Antibody mutations at the surface of a minor capsid protein

The target is a minor capsid protein, or possibly one domain of it: MEDLQDVYCKVAAKSMDNPFKPGSVYKYSKDLNLVYDADGIPHTLGTFENHGPLEAHVDYFDAKSPVLAMFVEV

The starting binder is an antibody Fv: VH: QVQLVQSGAEVKKTGSSVKVSCKASGYNFNSFFVHWVRQAPGQALEWMGHFAVSSDSPKYNDKFKGRVTLTVDRSMSTAYMELSSLRSEDTAMYYCKTIHDDLEYWGQGTMVTVSS VL: DIVMTQSPDSLAVSLGERATINCKSSQSLYDKSLQINFLTWYQQKPGQPPKLLIYWASNRESGVPDRFSGSGSGTDFTLTISSLQAEDVAVYYCQNDYTLVLTFGQGTKVEIK

Predicted starting complex, target first:
Amino acid sequence: MEDLQDVYCKVAAKSMDNPFKPGSVYKYSKDLNLVYDADGIPHTLGTFENHGPLEAHVDYFDAKSPVLAMFVEV
Amino acid sequence: QVQLVQSGAEVKKTGSSVKVSCKASGYNFNSFFVHWVRQAPGQALEWMGHFAVSSDSPKYNDKFKGRVTLTVDRSMSTAYMELSSLRSEDTAMYYCKTIHDDLEYWGQGTMVTVSS
Amino acid sequence: DIVMTQSPDSLAVSLGERATINCKSSQSLYDKSLQINFLTWYQQKPGQPPKLLIYWASNRESGVPDRFSGSGSGTDFTLTISSLQAEDVAVYYCQNDYTLVLTFGQGTKVEIK
Repeated sequence: MEDLQDVYCKVAAKSMDNPFKPGSVYKYSKDLNLVYDADGIPHTLGTFENHGPLEAHVDYFDAKSPVLAMFVEV
Repeated sequence: QVQLVQSGAEVKKTGSSVKVSCKASGYNFNSFFVHWVRQAPGQALEWMGHFAVSSDSPKYNDKFKGRVTLTVDRSMSTAYMELSSLRSEDTAMYYCKTIHDDLEYWGQGTMVTVSS
Repeated sequence: DIVMTQSPDSLAVSLGERATINCKSSQSLYDKSLQINFLTWYQQKPGQPPKLLIYWASNRESGVPDRFSGSGSGTDFTLTISSLQAEDVAVYYCQNDYTLVLTFGQGTKVEIK
């Protein structure tokens, strides 16, 4: 099994269908670039910059789409 | 819905240890992330450390020089802060705090009084 | 660690007058992608835990009177009480909320002149 690390949800878009809650900790695969929600469903982080925040976007394939959630490494 | 309930006040002698509990309810404890903060009478708030339950992982403020130990009991949904080698300067109100679903929650506080 | 420095340490203001509290961080609390400043203001009255007033530098928490406002960006932040009321006598703290290593300003005690 790939090593998973903890990430902390700092911000989540306010939506009834947002699987991420600010203040909660989630598992993150750096190798696969995936964050797993509370139900174990993977979400690809859509925007990476070196030393930048870990962000999932509403549309993974569109880095200009709104941020779904932003995470900080624990 | 989320509630943090802390253990009662403690009176301790210098050189002893204290262990403060913080029971969480209304929350999925496996995703719980708790901060411990203290405040000496008339003084500023001071961060002691945090604990991420999912990784069983603490982080400490180096100011305490290894005197702080943070743990959890998953079966009781309870976080613990132990401070060893107590000094009179450790007399303070001790708080646990968390954020859940974008809302901030504080425990009611635990007064620890250290006397010789 | 991000060092938070408040000024002044204490402030005496007449009822109905403006109180201004400054907070400076040793590093920027601004996130460019989200356009959020991760700075929190607390009010604390004796015998109580801190009460959240302002999050993200300028957003009032629910139930906080509109005489409280926050402003600033990056490293320089201000809490303003536009018309001081008797119930506003308290100590006010700024907090770094950018990292998971929380740091607090030393506090500003606000009193009635």

Numbering runs sequentially along each chain and follows no antibody scheme. Binder residues carry VH or VL, and all others belong to the target. Every structure and effect here is predicted, and none comes from measurement.

The site is mostly strands, bordered by loops. At the start, VH F33 and VL L100 rest on Y8 and V74, CDR-H2 hydrogen-bonds to D6, and CDR-H3 meets K14 and the stretch from K21 to G23. CDR-L1 covers V11 and M70 beside E55, while VL D97 forms a salt bridge with K10. Each trial mutates the incumbent, the best design so far, and is compared with it.

The first trial, VH F33→S, makes the binder bind much worse in prediction. The CDR-H1 phenylalanine lies against Y8, V25 and V74, whereas the serine variant cannot be placed reliably on the target. A small polar side chain probably leaves this hydrophobic patch uncovered. The starting design stays.

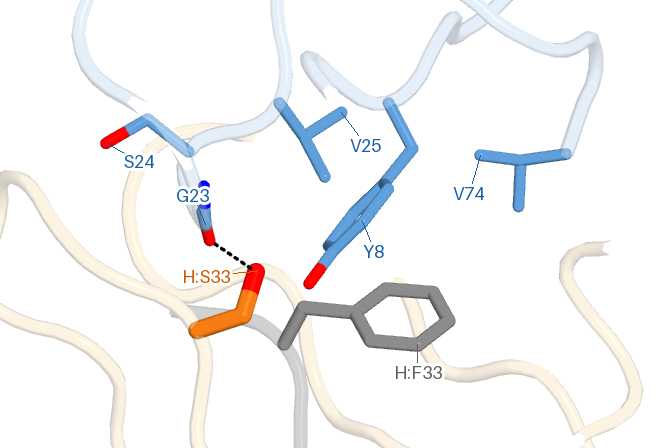
VH F33→S near target Y8, V25 and V74, with the old side chain gray, the new one orange and target residues blue. Throughout, dashed lines are the polar contacts of just the one model drawn; the discussion ignores those that don't recur across predictions.

VH S31→Y + VH F33→L + VH I99→R produces tighter predicted binding and becomes the incumbent. Where serine only grazed the target, VH Y31 makes a backbone-to-backbone hydrogen bond with V25, leans on A38 and hydrogen-bonds to its backbone. VH L33 keeps the phenylalanine's hydrophobic partners, and VH R99 touches G23 as isoleucine did. The added reach at VH 31 is a plausible contributor, but the three mutations share the credit.

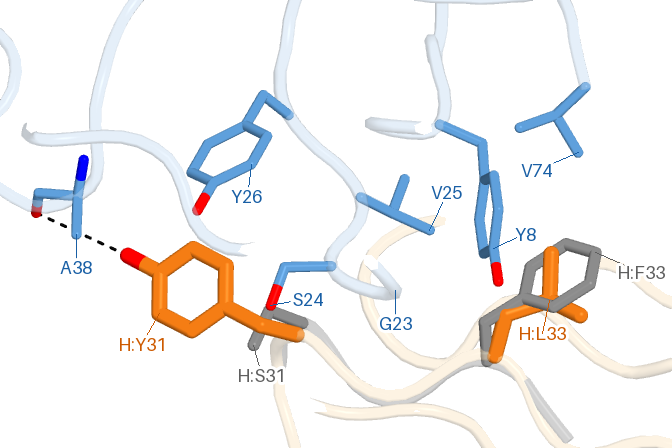
VH F33→L and VH S31→Y among target Y8, V25, A38 and V74.

The VH L33→W substitution sharply reduces predicted affinity and is dropped. Leucine fits against Y8, V25 and V74, but tryptophan yields no dependable model of the complex. Since phenylalanine is accommodated and serine is not, the position seems to need a hydrophobic group of limited size.

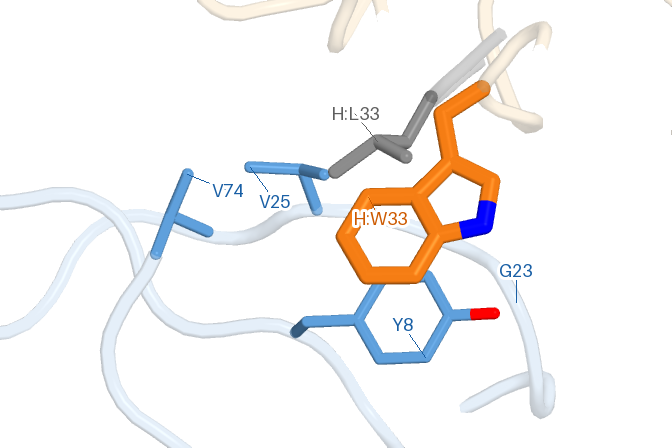
VH L33→W laid onto the incumbent's pose, near target Y8, G23, V25 and V74.

Following VL Y98→R, the binder is expected to bind more weakly, so the incumbent stands. The CDR-L3 tyrosine only brushes K10. Arginine forms a salt bridge with E55, while VL S33 gives up its hydrogen bond to E55 and contacts F48 and H57 instead. The new charge pair may simply displace an existing partner, and it could also suffer from the positive K10 nearby.

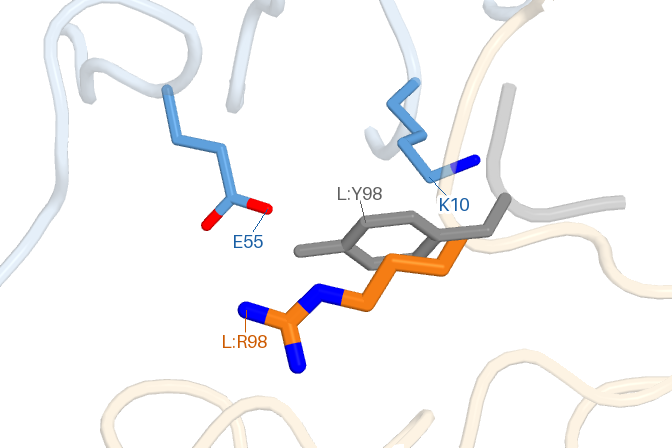
VL Y98→R with target K10 and E55.

VH L33→I + VH S54→P + VL L100→Y makes modelled binding far worse and is discarded. Both leucines had rested on Y8 and V74, with the CDR-H2 serine at the fringe of D6. The variant has no trustworthy placement. Branching close to the backbone, a rigid proline or a bulky ring could each disturb the fit, and this trial cannot separate them.

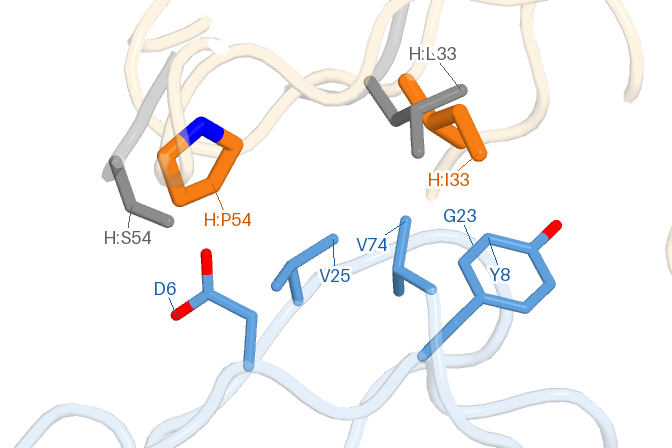
VH L33→I and VH S54→P near target D6, Y8, V25 and V74.

Compared with the incumbent, VH A52→V + VL S33→P + VL F38→L produces much looser predicted binding and is set aside. Valine reaches V25 and V74, which alanine hardly engaged. Proline touches F48 and M70 but cannot keep serine's hydrogen bond to E55, and VL L38 loses the ring's contact with V11. The new hydrophobic contacts apparently do not repay what is lost.

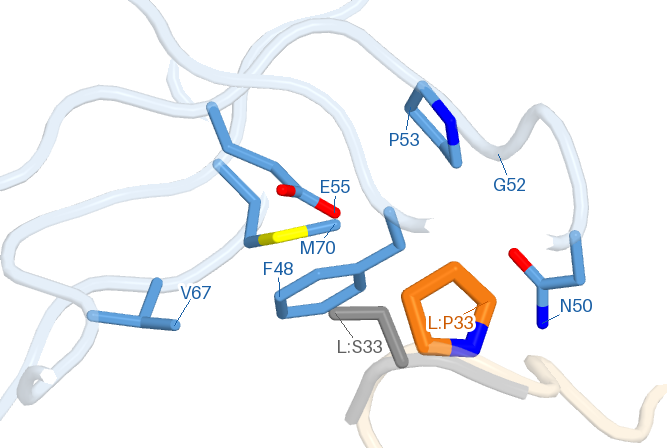
VL S33→P near target F48, E55, V67 and M70.

The VH D102→G substitution lowers computed affinity, and the aspartate stays. This CDR-H3 residue lies against K14 and P22 and forms a salt bridge with K14. Glycine offers only a backbone hydrogen bond to P22. Losing the charge pair is a likely cost, and a more flexible loop may be another.

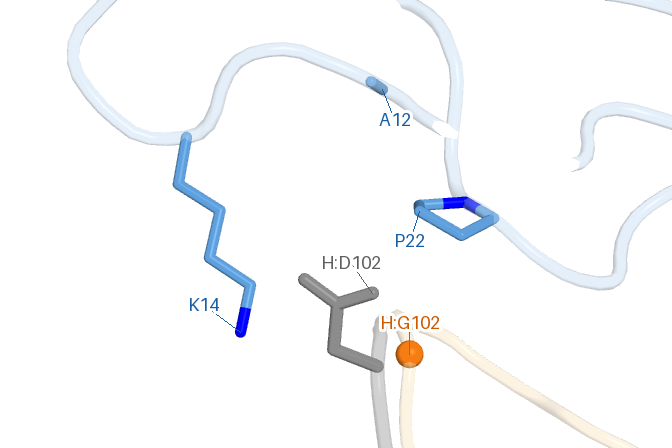
VH D102→G with target A12, K14 and P22.

Following VH D101→F + VL L34→Q + VL L100→T, predicted binding is weaker, and the incumbent remains. Phenylalanine keeps the backbone bond to P22 and adds contact with K21 and P22. However, VL Q34 no longer reaches V11, and VL T100 no longer reaches V72. Putting polar groups in place of leucines on a hydrophobic surface may outweigh the added ring.

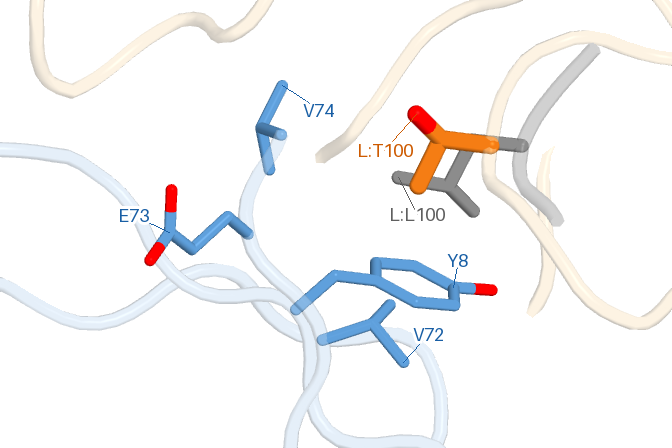
VL L100→T beside target Y8, V72, E73 and V74.

VH H100→F + VL D97→V makes the binder bind far worse in the model and is not kept. Histidine had touched K21, and aspartate had held K10 through a salt bridge and a backbone hydrogen bond. No reliable complex emerges for the variant. Depriving K10 of its counter-charge is a reasonable suspect, though the phenylalanine could also be responsible.

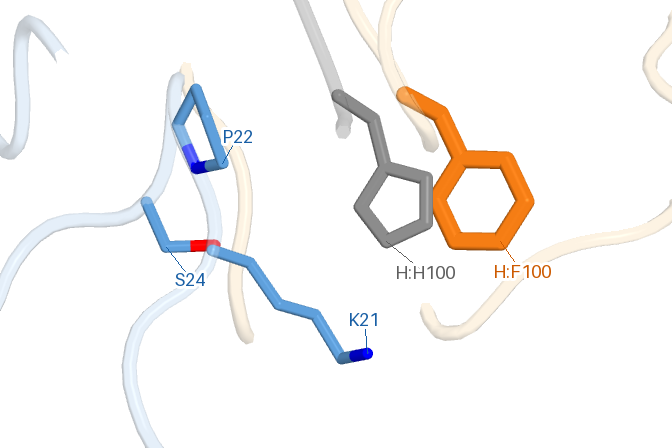
VH H100→F laid onto the incumbent's pose, near target K21, P22 and S24.

VH Y27→W + VH Y31→I + VH S55→N produces much looser computed binding, leaving the incumbent in place. VH Y27 had touched K21 and hydrogen-bonded to S24, but tryptophan finds no lasting contact. Isoleucine keeps the V25 backbone bond and trades A38 for S24. Asparagine moves the hydrogen bond at VH 55 from D6 to K27. The salt bridge from VH D102 to K14 also disappears, so the cost may be spread over several loops.

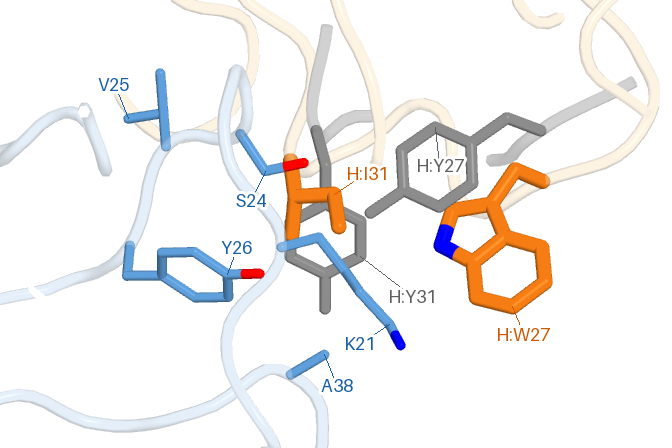
VH Y31→I and VH Y27→W near target K21, S24, V25 and A38.

The VH Y27→G + VH S55→L pair enhances predicted affinity and becomes the incumbent. Glycine gives up the contacts with K21 and S24. Leucine, replacing a serine that hydrogen-bonded to D6, spreads across L4, Q5, D6 and K27 and makes a backbone hydrogen bond to D6. VH A52 also settles against D6 and V25, while VH L33 loses V25 and V74. Leucine probably helps by covering the nonpolar parts of these mostly polar residues, although its effect is not isolated.

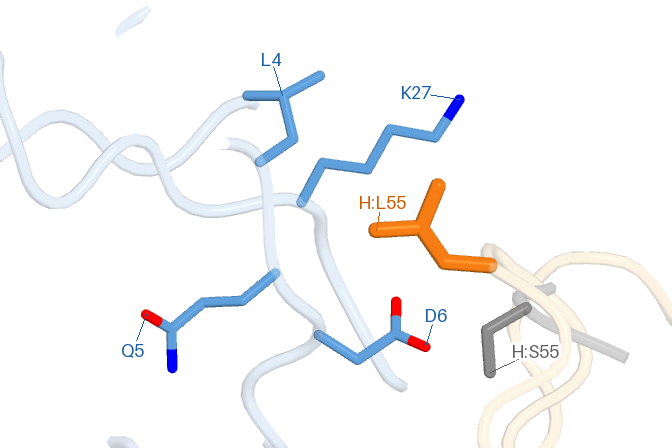
VH S55→L among target L4, Q5, D6 and K27.

Following VH Y31→N + VH S57→T, the binder is expected to bind about as strongly as before, so the incumbent is retained. Asparagine loses Y26 and A38 but keeps the V25 backbone pairing and adds a hydrogen bond to that backbone. Threonine preserves serine's bond to D6 and adds contact with D6 and V74. Either both mutations are tolerated or their effects cancel.

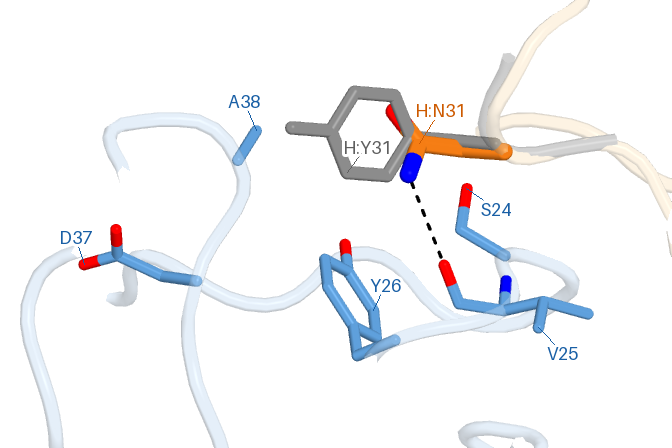
VH Y31→N near target S24, V25, Y26 and A38.

VH Y31→R alone leaves modelled binding essentially unchanged and is not adopted. Arginine lies along S24, Y26 and A38, and hydrogen-bonds to the backbone of V25 in place of A38. Tyrosine, asparagine and arginine all pair their own backbone with V25, suggesting some freedom in the side chain. Isoleucine pairs that way too, so this bond cannot by itself secure a good result.

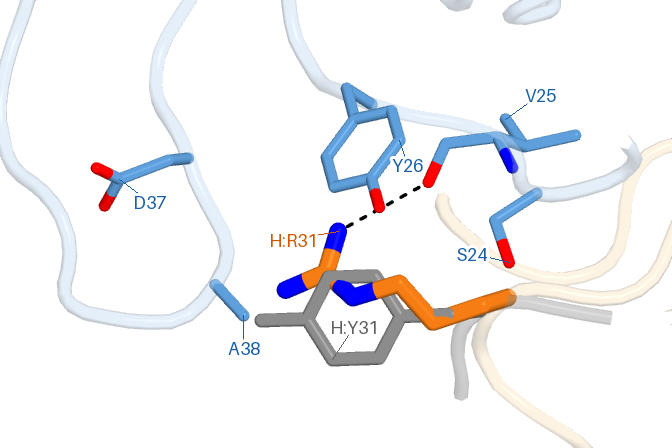
VH Y31→R near target S24, V25, Y26 and A38.

Against the incumbent, VH S57→Y + VL Y98→V produces looser predicted binding and is dropped. VL V98 keeps the backbone hydrogen bond to K10 that tyrosine makes in this incumbent. VH Y57 reaches V74 but loses the bond to D6, and VH A52 also leaves D6. As threonine kept that bond without an overall penalty, a small hydroxyl side chain may suit VH 57 better.

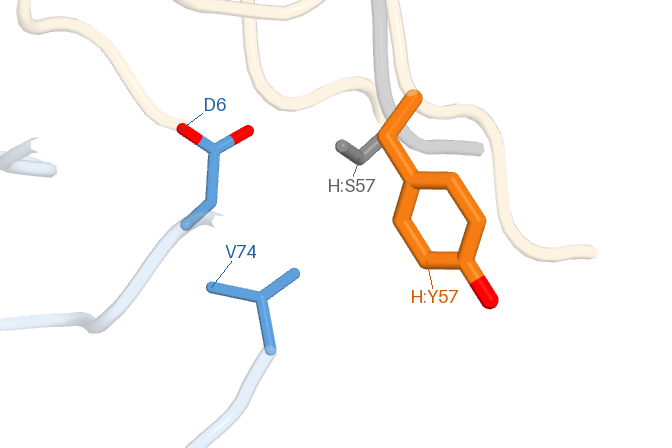
VH S57→Y with target D6 and V74.

The VL D31→Y substitution raises computed affinity and gives a new incumbent. The CDR-L1 aspartate scarcely reaches M70, and in earlier models it sits close to the like charge of E55. Tyrosine hydrogen-bonds to E55 and lies against both E55 and M70. This single mutation earns the credit, probably because a neutral donor suits the glutamate while the ring suits the methionine.

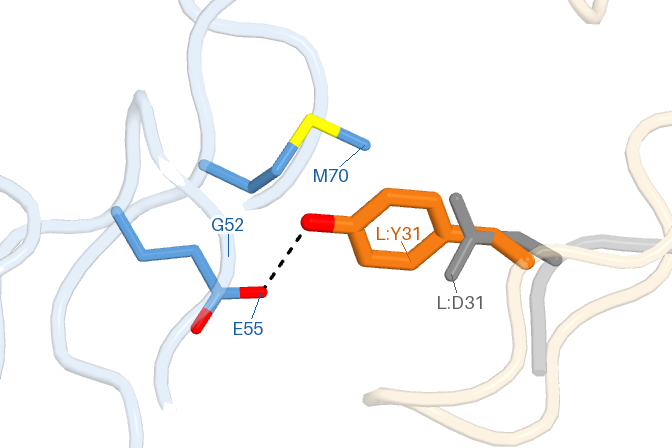
VL D31→Y with target G52, E55 and M70.

Following VH S54→Q + VH L55→W, the binder is predicted to bind more weakly, and the incumbent holds. Glutamine exchanges serine's hydrogen bond to D6 for contact with K27. Tryptophan still touches L4, D6 and K27 and hydrogen-bonds to D6, but loses Q5. VH S57 also loses its bond to D6, and VH A52 leaves D6 and V74. The larger side chains seem to disrupt the close fit of CDR-H2.

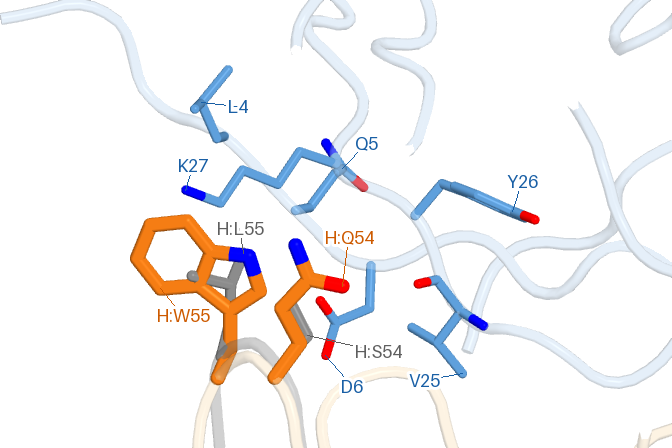
VH L55→W and VH S54→Q near target L4, Q5, D6 and K27.

The best design overall carries VH Y27→G + VH S31→Y + VH F33→L + VH S55→L + VH I99→R + VL D31→Y. It is predicted to bind far better than the start, with a confidently modelled interface.

Its sequence is: VH: QVQLVQSGAEVKKTGSSVKVSCKASGGNFNYFLVHWVRQAPGQALEWMGHFAVSLDSPKYNDKFKGRVTLTVDRSMSTAYMELSSLRSEDTAMYYCKTRHDDLEYWGQGTMVTVSS VL: DIVMTQSPDSLAVSLGERATINCKSSQSLYYKSLQINFLTWYQQKPGQPPKLLIYWASNRESGVPDRFSGSGSGTDFTLTISSLQAEDVAVYYCQNDYTLVLTFGQGTKVEIK

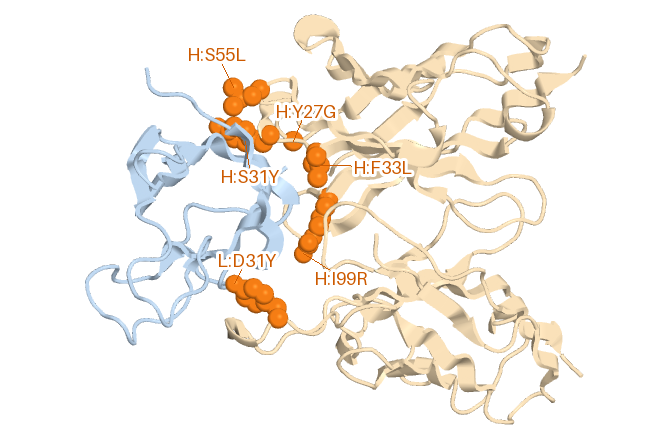
The whole final complex, with the target pale blue, the binder pale orange and side chains that differ from the start as orange spheres.

For this target, the predictions favor hydrophobic cover with well-placed polar partners. Y8 wants leucine or phenylalanine at VH 33, with leucine at VL 100 extending over V72 and V74. Around D6, the favored arrangement has small hydroxyl side chains at VH 54 and VH 57 flanking leucine at VH 55. V11 and M70 suit the hydrophobic VL L34 and VL F38, and E55 suits neutral donors, tyrosine at VL 31 and serine at VL 33. Aspartate is favored at VL 97, opposite K10, and at VH 102, although the latter's salt bridge to K14 is absent from the final model. VH 31 pairs with the V25 backbone and accepts tyrosine or arginine about equally.

The predictions argue against serine or tryptophan at VH 33, glycine at VH 102, and aspartate at VL 31 or arginine at VL 98 near E55. With less certainty, because the mutations came in groups, they also discourage bulky residues that crowd D6, prolines in the contact loops, and polar replacements for the VL leucines.